User: The target is 3-deoxy-D-manno-octulosonate 8-phosphate phosphatase from Cytobacillus.

Target sequence: MKNIRLIVLDVDGVLTDGKLLLSSSGEEVKAFHVHDGMGISLAKFVGIEVAIITGRRSAAVEKRAGELNINYVQQGVKDKVSALLQLAGEVDIDVNQMCYIGDDLNDIEAMNMVGLAACPANAIEEVKQEAEIVAERMGGNGAVREIIESILRQSFDYTALVKDFLIQQAVRQ

Starting minibinder: STPLQEEERKLRIKVRTAELEIEYNERKVARDRRRRDYESLAENEEELRKARAWLVSAQAALAAFLRRVA

Computed backbone of the complex, before any changes:
């Protein structure tokens, strides 16, 4: 049905469980789930681009994005729709071919612009009402992996895709 | 898709994205006027002006492409 070419991820409450771990010096720690990382790698393997749009700034996000080869990262974003439209022009991908995964009120307008809106189980009710996919898993606990797998199963022979991915990983080591 | 088909696709996406930016900023300007939020209004009116200029430029690029391949 929808030919998804880009997946846009919020961080807090999507890649994480939504808790902020702040020190008195202002350092922020984030806990990411490794299954989400593999899901992102699978998406990129079939040519689906991945981007991050987040309202907060965190060195942890920069580090995780680097580990996963996520080339489009916007942090400190106050207006998610403006960031999304800037991204669309930068990557030459129409918003109707994007999936947006969000969890809170400031994601709703961006979710309504994209071809596929999704959210984790911990999303607020207003977000769930706008989502086409509501994951059973929570943010930071495999929700992004679950949503990515749903997209991949809809568009590809998933068993063959995983087999090809593992063969390529073995060659590269 | 051919290289020409891909170029046309990218040009059309730029036009569509500019149209969406205009629509979004028009809604923000209308909201700012209703709220009498003059600081936000000035910012969003400038963003709207930029989006309109971008649309003109994107439309011209698409038109020039279509003339070249006609």

Model: Every structure and change in binding described here is predicted, not measured.

User: What does K10E do to the binder's affinity for the target?

Model: It lowers the predicted affinity. K10, on the binder's first helix, rests against the target's D92, and with glutamate there the binder has no reliable placement. The likely cause is repulsion, since a positive side chain beside an aspartate becomes negative. K10 stays.

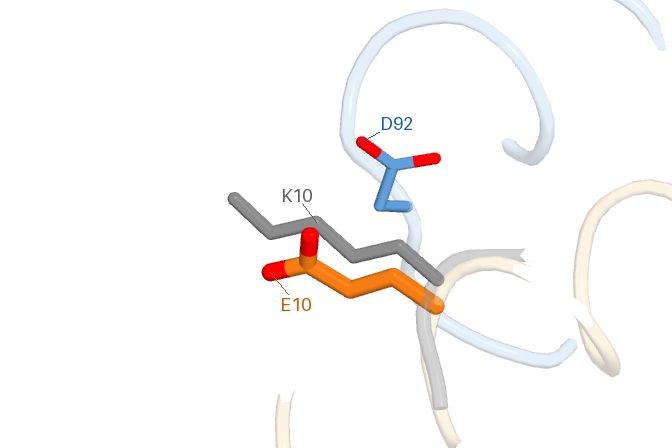
K10E beside the target's D92, with the old side chain in gray, the new one in orange and the target's residues in blue. These views use one predicted model apiece and draw its polar contacts as dashes; some don't hold up in repeat predictions, and the text doesn't count them.

User: Is binding impaired by Y24Q?

Model: Yes, predicted binding is severely impaired. Y24, on the first helix, hydrogen-bonds to the target's D79 and lies against both D79 and V81. The mutant cannot be positioned with confidence. Glutamine can form hydrogen bonds too, so it probably lacks the reach and broad packing surface of the ring. The tyrosine is kept.

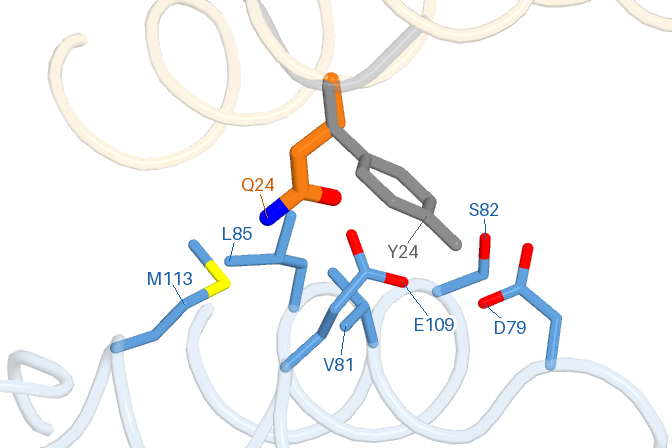
Y24Q laid onto the earlier design's pose, with the target's D79, V81, S82, L85, E109 and M113.

User: Does R27K reduce binding to the target?

Model: No, modelled binding holds. The first helix's R27 only grazes the target's E109, and lysine makes no lasting contact. So marginal an interaction appears to count for little, and the starting sequence remains the best design so far.

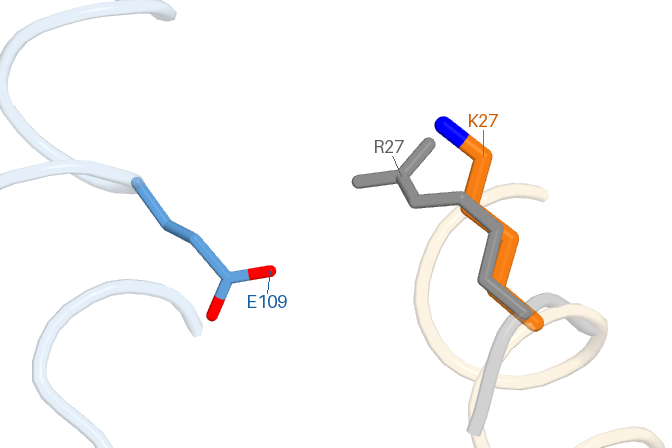
R27K near the target's E109.

User: What do R16L and Y24Q together do to affinity?

Model: They are predicted to lower it sharply. Leucine cannot form the salt bridge that R16, on the first helix, makes with the target's D94, and glutamine again removes the ring from the target's D79 and V81. No dependable bound arrangement emerges. Because Y24Q is very damaging alone, the separate cost of R16L is unknown. Neither is kept.

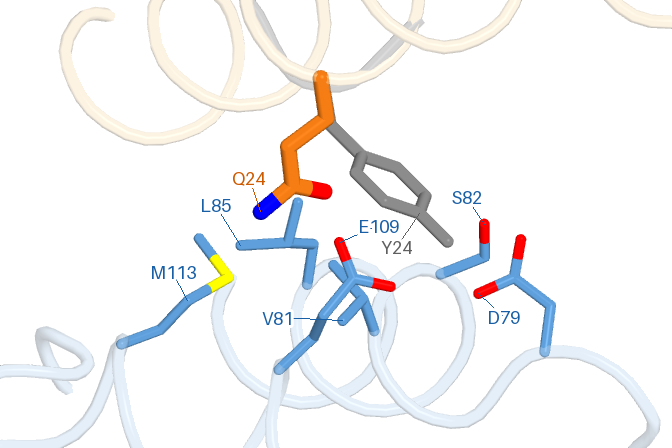
Y24Q from the double mutant, laid onto the earlier design's pose, with the target's D79, V81, S82, L85, E109 and M113.

User: Is binding impaired by K14Y?

Model: Yes, it is expected to weaken. From the first helix, K14 forms a salt bridge with the target's D92 and a hydrogen bond to the backbone of its G89. With tyrosine, the binder's placement becomes uncertain. A bulky neutral ring probably cannot stand in for the charged amine, so K14 stays.

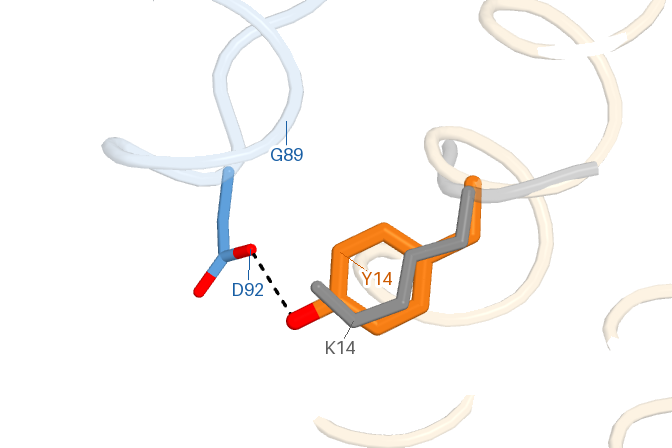
K14Y with the target's G89 and D92.

User: Does R9G reduce binding?

Model: No, binding holds in the prediction. R9, on the first helix, hydrogen-bonds to the backbone of the target's D92, but also sits near the target's positively charged R5. Glycine has no stable contact, so losing the bond and relieving the repulsion may roughly cancel. The replacement is not carried forward.

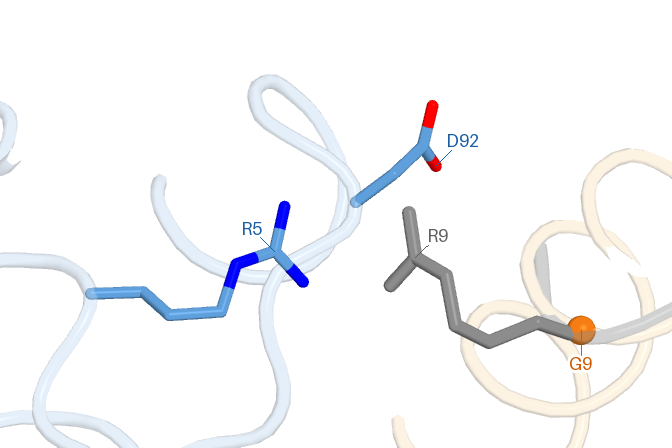
R9G with the target's R5 and D92.

User: What does K14E do to affinity?

Model: It greatly lowers the computed affinity. The lysine that links to the target's G89 and D92 is gone, and the mutant finds no convincing fit. The loss is larger than with tyrosine, plausibly because glutamate both removes the salt bridge and repels D92. It is discarded.

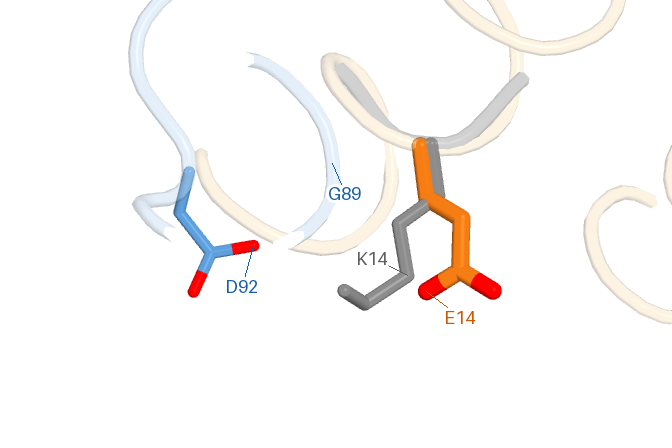
K14E with the target's G89 and D92.

User: Is binding impaired by E21L?

Model: Not at all; predicted binding is greatly enhanced. Position 21, on the first helix, lies against the target's L85 both before and after. Leucine offers that nonpolar side chain a matching partner, and probably avoids the cost of partly burying a charge. W54, on the binder's second helix, also gains contact with the target's G89. This mutant becomes the best design so far.

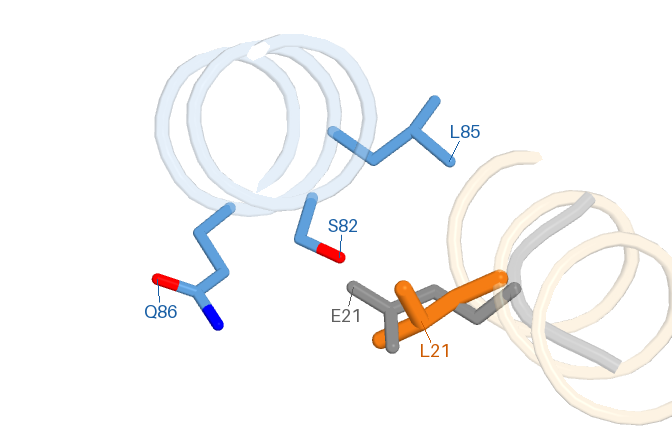
E21L with the target's S82, L85 and Q86.

User: Does adding E19Q and N25F reduce binding?

Model: No, the pair increases modelled binding. Neither of these first-helix positions has a stable target contact beforehand. Q19 still has none, while F25 settles against the target's S82 and the binder's W54 reaches the target's Q86. Extra surface covered by the phenyl ring is a plausible explanation, but the replacements arrive together and neither can take the credit alone. Both are carried forward.

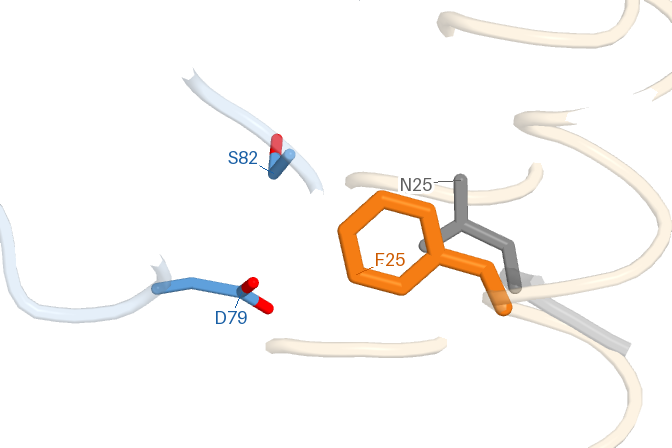
N25F with the target's D79 and S82.

User: What does K10I do to affinity?

Model: It is predicted to lower it. Isoleucine still touches the target's D92, as lysine does, though the binder's W54 loses the target's Q86. Taken with K10E, this suggests that filling the space is not enough, and that a positive charge near the aspartate helps. K10 is retained.

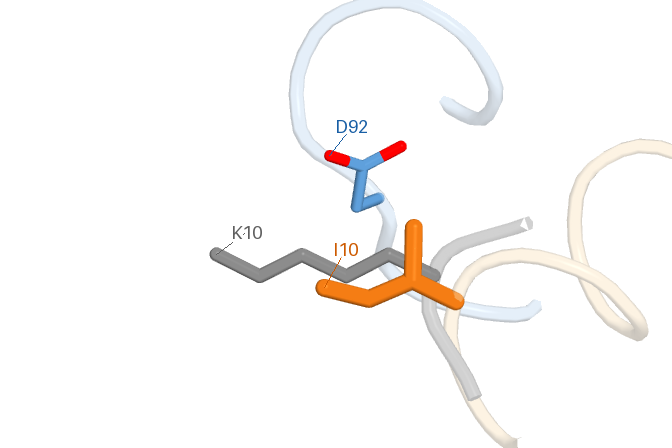
K10I beside the target's D92.

User: Is binding impaired by A53E?

Model: No, computed binding is preserved. Position 53 is on the second helix, where neither alanine nor glutamate engages the target consistently. Its neighbor W54 loses the target's Q86 here too, so that loss alone is unlikely to explain K10I. The best design so far is unchanged.

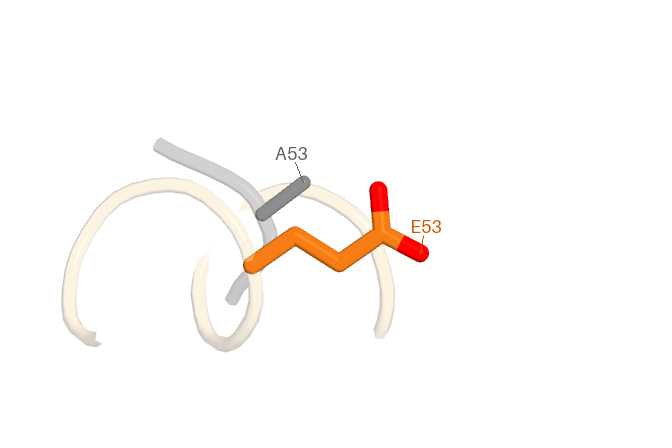
A53E, with no target residue close enough to be drawn.

User: Do I13M and L20A together reduce binding?

Model: Yes, they reduce predicted binding steeply. On the first helix, I13 nestles against the target's loop at D92, I93 and D94, while L20 meets the target's L85. The double mutant has no trustworthy placement. Flexible methionine may fit the loop less well, and alanine gives up most of leucine's nonpolar surface, but their effects cannot be separated. Both are dropped.

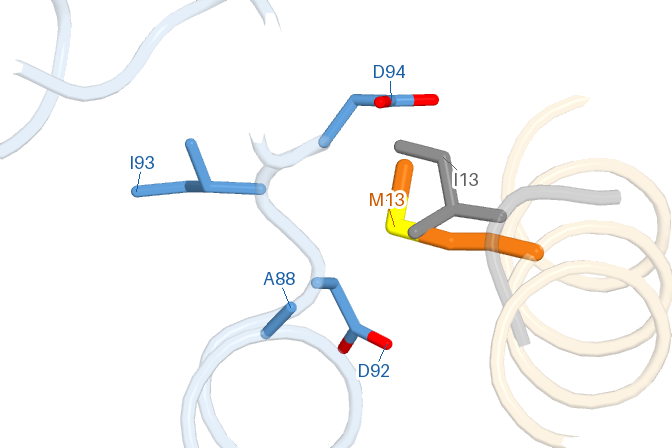
I13M with the target's A88, D92, I93 and D94.

User: What does T17S do to affinity?

Model: It raises the expected affinity. T17, on the first helix, presses against the target's L85, whereas serine only brushes L85, A88 and G89. Meanwhile the binder's W54 gains contact with L85. Removing threonine's methyl group may leave room for the large tryptophan ring to reach that nonpolar surface. T17S joins the best design so far.

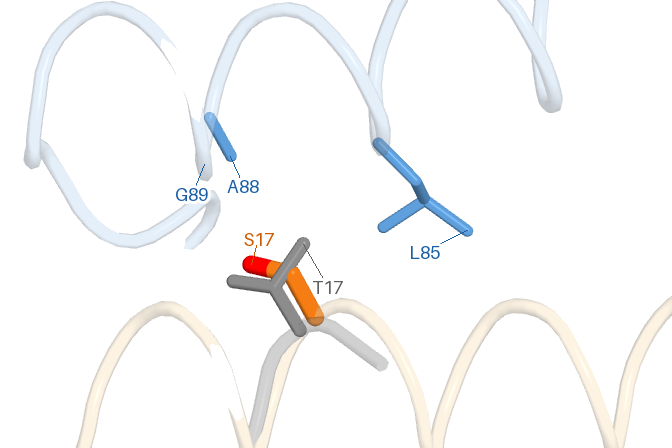
T17S with the target's L85, A88 and G89.

User: Is binding impaired by R16K?

Model: No, it is predicted to be preserved. Lysine keeps both the packing and the salt bridge with the target's D94, suggesting that either long, positive side chain serves here. With no clear gain, R16 stays.

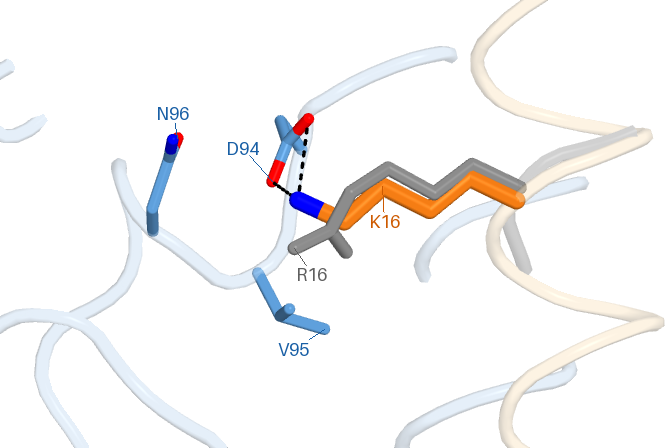
R16K with the target's D94, V95 and N96.

User: Does K14L reduce binding?

Model: Yes, modelled binding falls. Leucine still lies against the target's G89, but loses the hydrogen bond to its backbone and the salt bridge with D92. The binder's W54 also comes away from the target's L85. Aromatic, acidic and aliphatic replacements all fare worse here, which points to lysine's charged tip as the useful feature. K14 is kept.

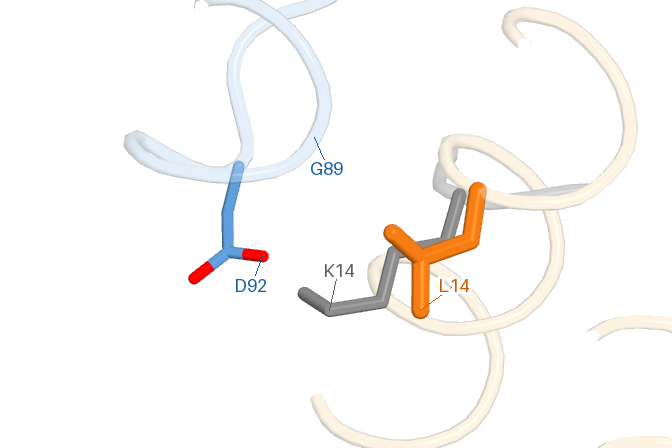
K14L with the target's G89 and D92.

User: What does F25W do to affinity?

Model: Nothing meaningful; predicted affinity holds steady. The ring at position 25 trades contact with the target's S82 for D79, and K28, further along the first helix, switches its salt bridge from the target's D79 to E109. The new interactions seem to be worth about as much as the old, and F25 remains.

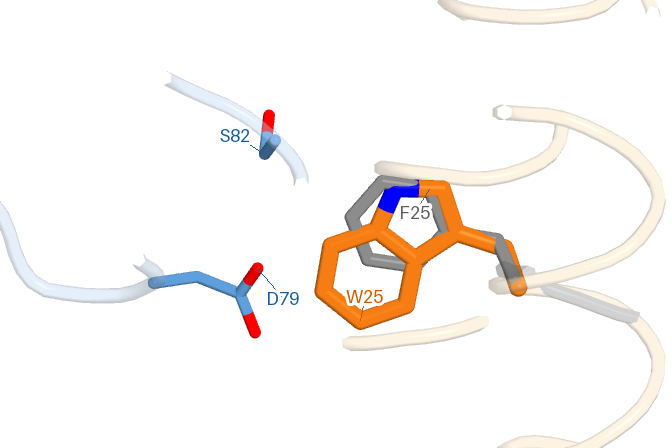
F25W with the target's D79 and S82.

User: Is binding impaired by W54Q?

Model: Yes, computed binding is impaired. From the second helix, W54 covers the target's L85 and Q86, while glutamine merely skims Q86. The binder's S17 gains a hydrogen bond to the backbone of L85, and its L21 gains contact with Q86, but these apparently do not make up for the broad ring. W54 stays.

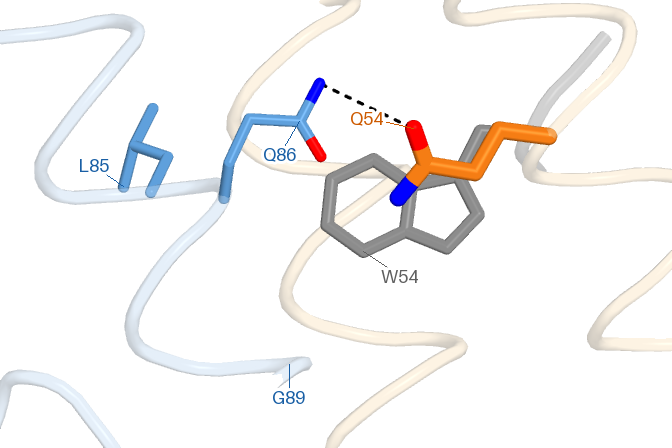
W54Q with the target's L85, Q86 and G89.

User: Does E26Q reduce binding?

Model: No, binding is expected to hold. Neither side chain at this first-helix position stays in contact with the target, which probably explains why removing the charge matters little. The replacement is not adopted.

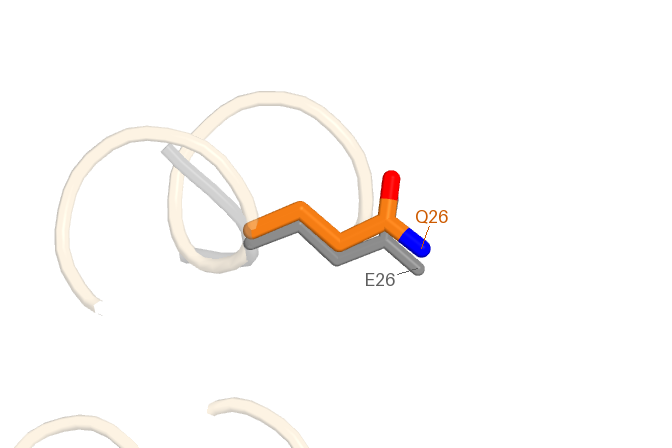
E26Q, with no target residue near enough to be drawn.

User: Which design comes out best overall?

Model: The one carrying T17S, E19Q, E21L and N25F. It is predicted to bind far better than the starting design, and its interface is modelled with confidence.

Final sequence: STPLQEEERKLRIKVRSAQLLIEYFERKVARDRRRRDYESLAENEEELRKARAWLVSAQAALAAFLRRVA

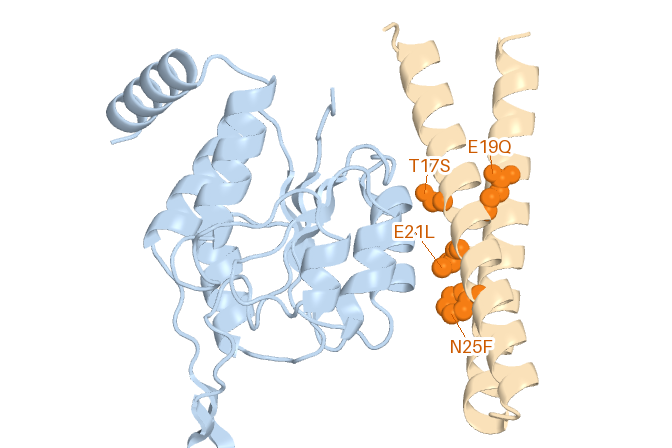
The whole final complex, with the target in pale blue, the binder in pale orange and the side chains that differ from the start as orange spheres.

User: What does this target want from a binder?

Model: The predictions favor a helix with a nonpolar middle and charged or polar contacts on either side. In the middle, the binder's L20 and L21 gather around the target's L85, joined by W54 from the second helix. Serine is preferred to threonine at binder position 17, perhaps because it makes room for that tryptophan.

On one side, the target's acidic loop favors positive side chains: lysines at binder positions 10 and 14 by D92, and arginine or lysine at 16 by D94, with the binder's I13 lying along the loop. On the other, the predictions favor tyrosine at 24 against the target's D79 and V81. The binder's K28 also pairs with D79, though no mutant tests it, and phenylalanine and tryptophan do about equally well at 25. Binder positions 9, 26, 27 and 53 tolerate the replacements tried.

The predictions argue against removing or reversing the charge at 10 or 14, placing glutamate at 21, shrinking 20 to alanine while changing 13 to methionine, and trading the ring at 24 or 54 for glutamine.